Mutating a minibinder against a Stephania cephalantha F-box protein

The target is an F-box/LRR-repeat protein from Stephania cephalantha.

Target sequence: MSCLRSINLSRSRFLSHTGLSNLVVNCQYLVEIDLSGVTKLTDLGALAISKASNLEKLWLAVCRLITDVGIGYIADGCRKLKLIDLRWCLGVGDLGVGLIAVKCEEIRSLYLSYVNVSLIFAQTLSLSC

Starting binder: MLLIIEVEIKGRRITMVSISDDSTVEDLKAYARRLVSVLRAQLPPDQPLYYRVFINGEEVEVD

Backbone model:
């Protein structure tokens, strides 16, 4: 456990923020976490991730409940971050992207999604049936 | 459409990548302009911010 450098938790349905916090605290050498598709991950989960002070790569694609607040936690705590994937993080706006770019002094790569606002509105209406 | 924004802050180069299917060049220019504006606002006034914007591999001006 304490020797883990990389963990893939993508699409985990039952990952709690408390469980994530315990993982990060006990695995102090983590440099990569894949949380893509963990759609119930909230800003409390982002706070848990922020304790991974050696984290270099973070994959958050489709984490729809994370906001600029959670990204702020990550930017403050993950000072070694070199890569972050924010594709389809619909709660993260320009502010969250900017916080990463400015505060993560080792950041090199950000993956983003441009989404046409009219398309989002149309898709939301079709799903509200 | 492929949008690349290369940003330089304190000698550190940052590459921001976005791939979109339903955007126009003007949509992506506006998005890049907005992101750069937010970055500018988050930096000290005397901190230089350099950036280059590429759409489908061609450098464009977004000012």

All structures and binding outcomes here are computed predictions, with nothing measured in the lab.

Q: With isoleucine in place of the binder's Thr15, is the variant predicted to hold the target as well as the starting design, our first baseline?

A: No, far less well. Position 15, on the binder's second strand, keeps its backbone hydrogen bonds to target Arg108 and Leu110, while neighboring Met16 loses target Leu112. That small change hardly explains so large a drop.

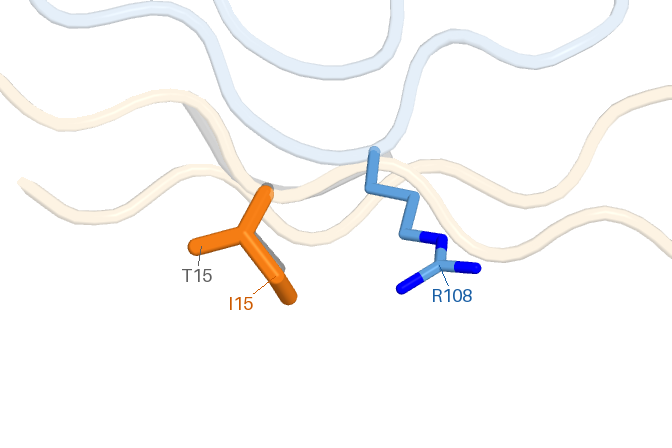
Isoleucine in place of Thr15 near Arg108, with the old side chain gray, the new one orange and target residues blue. The close-ups each come from a single predicted structure, whose polar contacts are dashed; some don't hold up in repeat predictions, and the text doesn't count them.

Q: Would asparagine in place of both Asp22 and Tyr31 make a stronger or weaker candidate?

A: Weaker, the prediction says. Loop residue 22 loses target Leu119. Asn31, in the helix, still meets target Tyr114, but the binder shifts and its Ser20 and Ser23 leave that ring. Either mutation could be responsible.

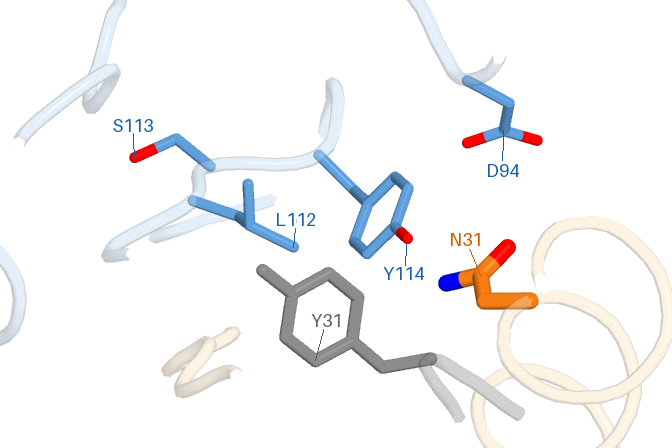
Asparagine in place of Tyr31, with target Asp94, Leu112, Ser113 and Tyr114.

Q: If we put phenylalanine in place of both Ile14 and Met16, do we lose predicted affinity?

A: Yes, it falls sharply, and the binder can no longer be placed reliably. The original strand residues lie against a hydrophobic patch of target Val97, Ala101, Ile107, Leu110 and Leu112. Two rigid rings may be more than it can accommodate.

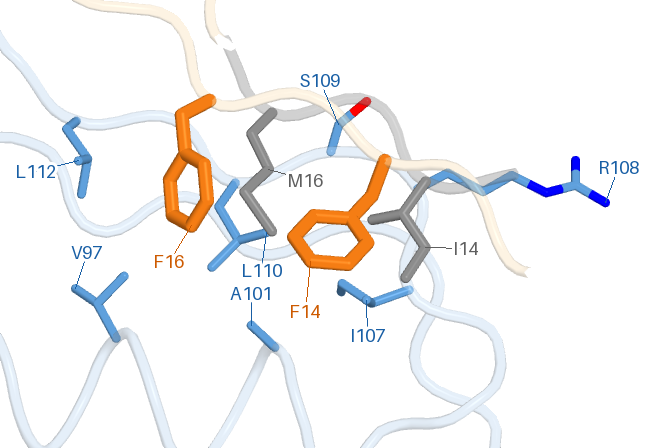
Phenylalanine in place of Ile14 and Met16, with target residues including Val97, Ala101, Ile107 and Leu110.

Q: Is the modelled hold as good with proline in place of Arg13 and valine in place of Leu28?

A: No, it weakens. Pro13 rests against target Arg108, which Arg13 only grazed, but helix residues 27 and 28 lose target Tyr114. Proline may strain the strand, or valine may be too short to reach the ring.

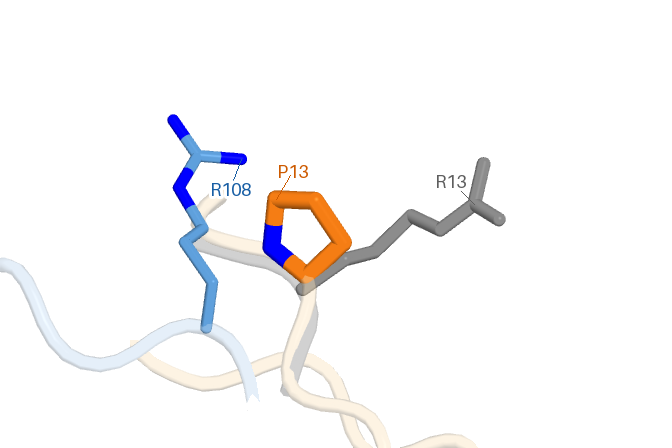
Proline in place of Arg13, beside target Arg108.

Q: Does asparagine in place of Asp27 give a stronger or weaker candidate?

A: A weaker one, by prediction. This helix residue slips to the fringe of target Tyr114, and binder Met16 loses target Leu112. The side chains are similar in size, so the charge may help position the helix.

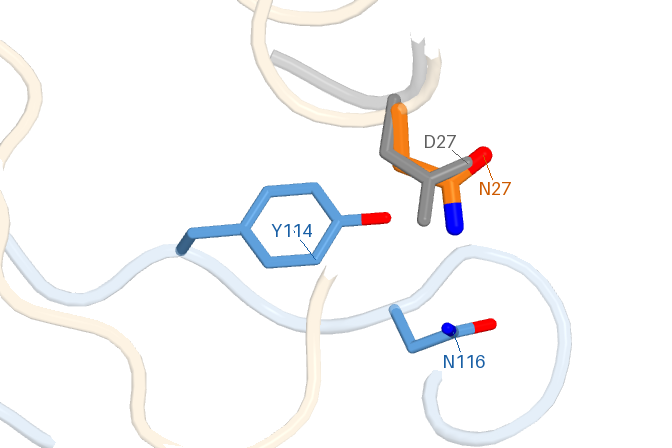
Asparagine in place of Asp27, with target Tyr114 and Asn116.

Q: Does valine in place of Ser18 cost predicted affinity?

A: No, we gain it, and this variant becomes the baseline. Serine hydrogen-bonded to the backbone of target Leu112 and Tyr114, whereas valine nestles against both and Ser113. Binder Ile19 now pairs its backbone with Leu112 and Tyr114, and Ser20 bonds to the Tyr114 backbone. Valine favors strands, which plausibly helps extend the pairing.

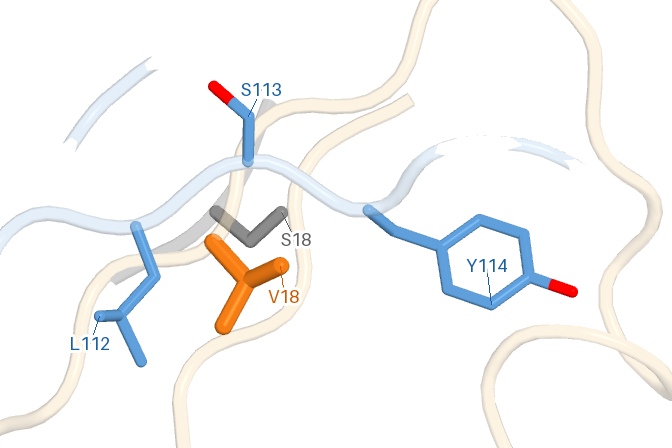
Valine in place of Ser18, with target Leu112, Ser113 and Tyr114.

Q: With valine in place of Met16 and glutamate in place of Ser23, does the predicted hold survive?

A: It suffers badly. Val16 touches target Leu110 and Leu112 but loses Val97. Glu23 stays against target Tyr114, while binder Ser20 lets go of it. Methionine's reach may matter, though the glutamate could share the blame.

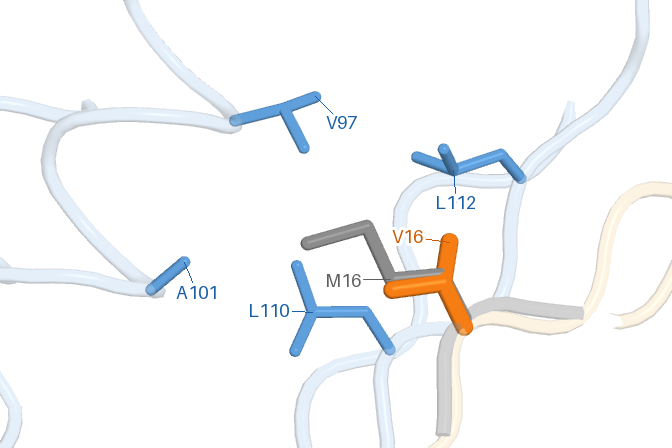
Valine in place of Met16, with target Val97, Ala101, Leu110 and Leu112.

Q: Is a variant with alanine in place of Val18 and lysine in place of Tyr31 stronger or weaker?

A: Weaker, in the model. Ala18 loses target Ser113. Lys31 still meets target Tyr114, but binder Ser23, Asp27 and Leu28 come away, suggesting that one or both mutations loosen the cradle around that ring.

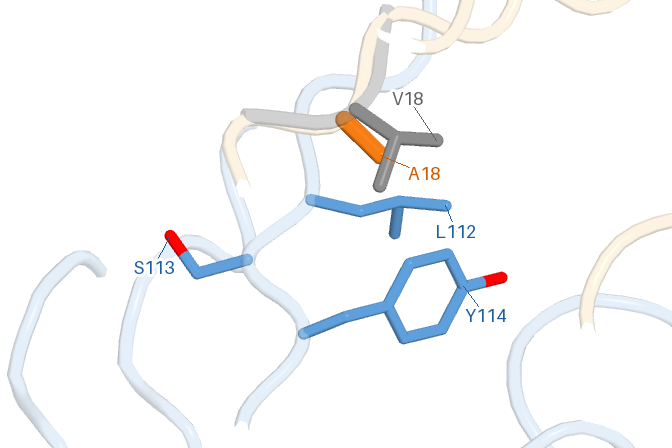
Alanine in place of Val18, with target Leu112, Ser113 and Tyr114.

Q: If we put glycine in place of Arg34 and lysine in place of Leu43, does computed affinity fall?

A: Yes. Glycine removes the helix's salt bridge to target Asp94, and lysine, in the following loop, largely gives up leucine's hydrophobic contact with target Val102. Either loss could account for it.

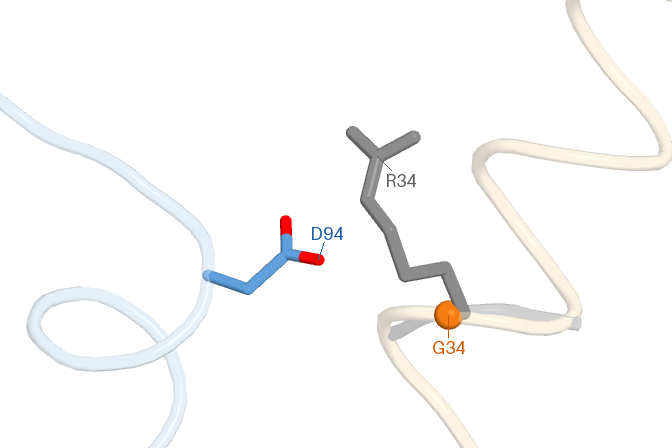
Glycine in place of Arg34, near target Asp94.

Q: Is the binder expected to hold on as well with glutamate in place of Asp22 and tyrosine in place of Leu39?

A: No, much less well. Loop residue 22 remains peripheral. On the helix, Tyr39 trades target Gly98 for Ala101, while binder Ile14 loses Ala101 and Met16 loses target Val97. The ring may be crowding the strand out.

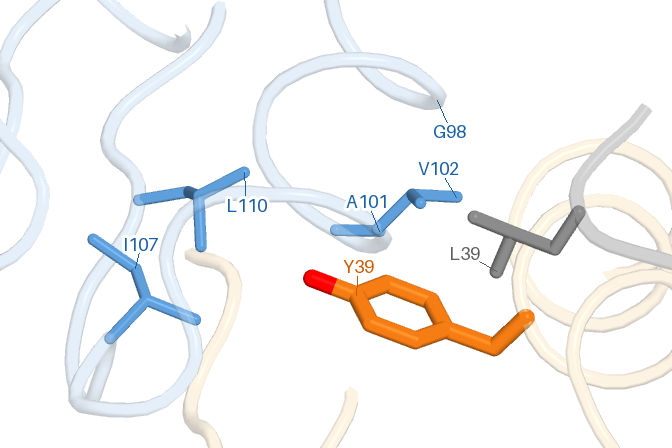
Tyrosine in place of Leu39, with target residues including Gly98, Ala101 and Val102.

Q: Would aspartate in place of Ile19 strengthen or weaken the candidate?

A: Neither; it is predicted to be about equivalent, and the baseline stays. Contacts with target Arg87 and Ser113 go, but the backbone bonds to Leu112 and Tyr114 persist. This position seems to work mainly through its backbone.

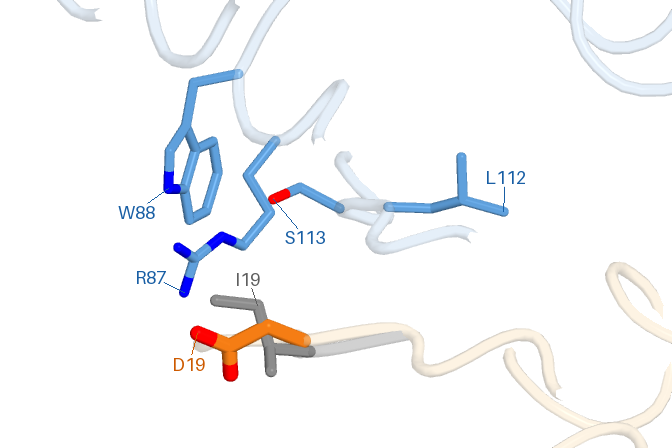
Aspartate in place of Ile19, with target Arg87, Trp88, Leu112 and Ser113.

Q: Do we lose modelled affinity with tyrosine in place of Ile19 and lysine in place of Leu35?

A: Yes, it falls. Tyr19 keeps the strand pairing and its contact with target Arg87. Lys35 forms a salt bridge with target Asp94 but abandons Val97. The new charge pair may be a poor trade for hydrophobic packing, though lysine is not tested alone.

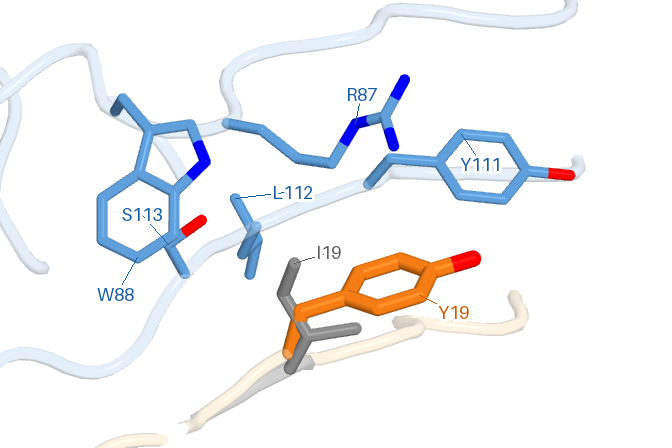
Tyrosine in place of Ile19, with target residues including Arg87, Trp88 and Tyr111.

Q: With phenylalanine in place of Ile9 and alanine in place of Val38, is the predicted hold as good?

A: Yes, and even better, so both join the baseline. Phe9, on the first strand, only skims target Ala101 and Val102, and Ala38 keeps the helix's contact with target Asp94. Binder Arg12 gains hydrogen bonds to the backbone of target Val102 and Cys104, so the benefit may be indirect, and could come from either mutation.

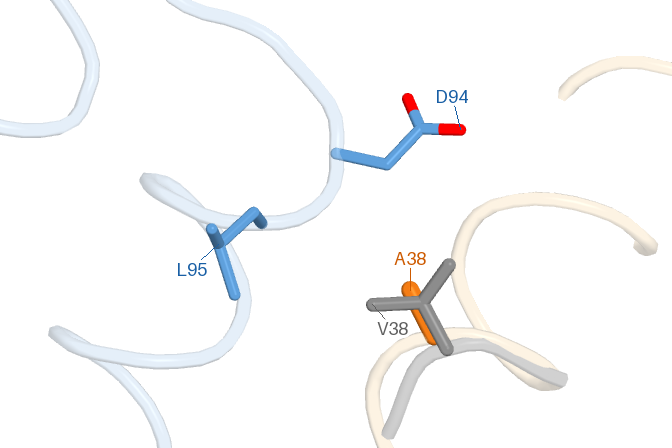
Alanine in place of Val38, with target Asp94 and Leu95.

Q: Is phenylalanine in place of Leu39 a stronger or weaker prospect?

A: Much weaker, by prediction. The ring settles on target Ala101, which leucine only brushed, and again binder Ile14 loses Ala101 and Met16 loses target Val97. Since this mutation acts alone, it supports the idea that aromatic bulk here displaces the strand's side chains.

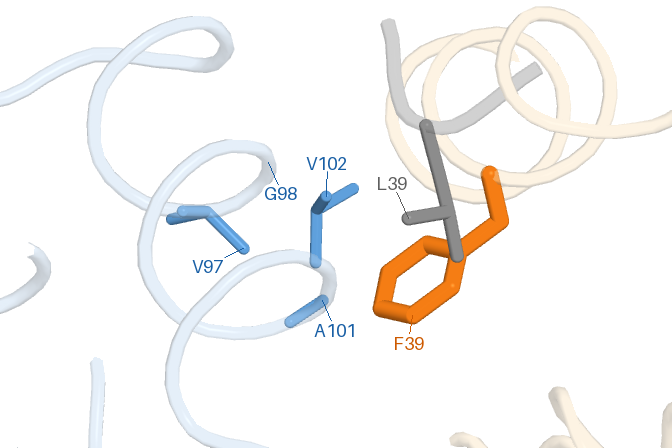
Phenylalanine in place of Leu39, with target Val97, Gly98, Ala101 and Val102.

Q: If we put valine in place of Ile14, do we lose affinity?

A: No, predicted affinity is about the same, and the baseline is unchanged. Valine keeps target Ile107 but loses Ala101, which binder Leu39 now contacts, perhaps compensating.

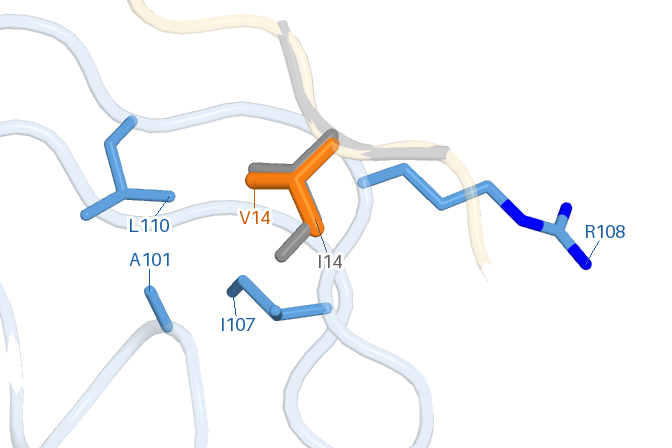
Valine in place of Ile14, with target Ala101, Ile107, Arg108 and Leu110.

Q: Does a variant with serine in place of both Val18 and Ile19 hold on as well in the model?

A: No, less well. Ser18 regains its hydrogen bonds to the backbone of target Leu112 and Tyr114, but residue 19 loses its pairing with them. This reverses the pattern seen when valine arrived, although Ser19 may contribute too.

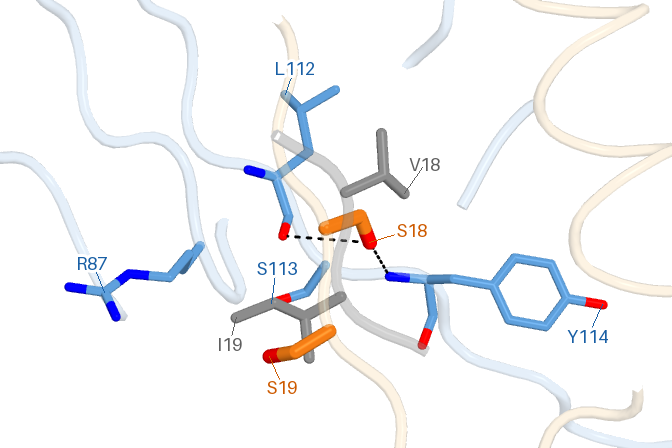
Serine in place of Val18 and Ile19, with target Arg87, Leu112, Ser113 and Tyr114.

Q: Would tyrosine in place of Val17 and valine in place of Leu39 make a stronger or weaker candidate?

A: Stronger, the prediction suggests, and both enter the baseline. Tyr17 keeps the backbone bonds to target Leu110 and Leu112 and still lies against Tyr111. Val39 meets target Ala101 without dislodging binder Ile14, while Phe9 and Gln42 close onto target Val102. A larger surface against Tyr111, a snugger helix, or both could explain the gain.

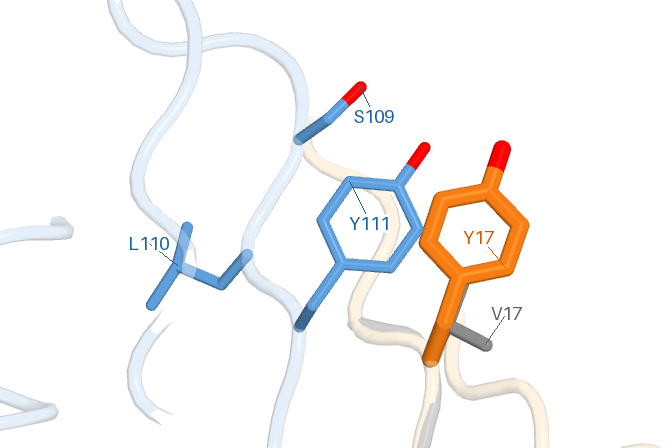
Tyrosine in place of Val17, with target Ser109, Leu110 and Tyr111.

Q: Does phenylalanine in place of Ser20 cost any computed affinity?

A: No, it is roughly kept, and the baseline stands. This strand residue loses its hydrogen bond to the backbone of target Tyr114 but stays against that residue, so the larger side chain may offset the loss.

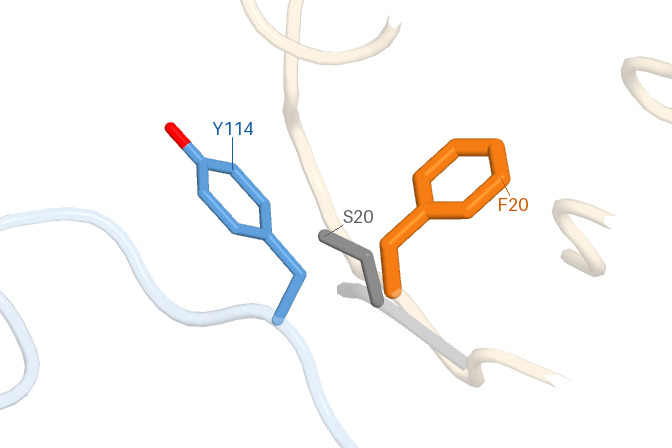
Phenylalanine in place of Ser20, beside target Tyr114.

The best design carries Phe9, Tyr17, Val18, Ala38 and Val39. It is predicted to bind far better than the start, with a confidently modelled interface.

Final binder: MLLIIEVEFKGRRITMYVISDDSTVEDLKAYARRLVSAVRAQLPPDQPLYYRVFINGEEVEVD

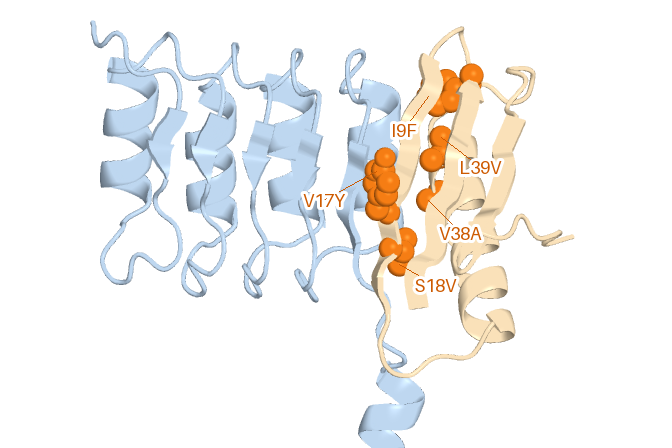
The final complex, with the target pale blue, the binder pale orange and the changed side chains as orange spheres.

The predictions favor a binder strand whose residues 15, 17 and 19 pair with the target backbone from Arg108 to Tyr114. Along it they favor threonine over isoleucine at 15 and valine at 18, accommodate tyrosine at 17, and tolerate aspartate at 19 or phenylalanine at 20. Isoleucine or valine at 14 and methionine at 16 suit the target's hydrophobic patch, while Arg12 bonds to the target backbone around Ala101 to Glu105.

In the binder's helix, the favored design keeps Asp27, Leu28 and Tyr31 around target Tyr114, Arg34 opposite Asp94, Leu35 on Val97 and compact side chains at 38 and 39. Phe9, Gln42 and Leu43 cover target Val102.

The clearest things to avoid are an aromatic ring at 39, isoleucine at 15 and asparagine at 27. Rings at 14 and 16 together, shorter side chains at 16, 18, 28, 31 or 34, and lysine at 35 or 43 also look unfavorable, though that evidence comes from paired mutations.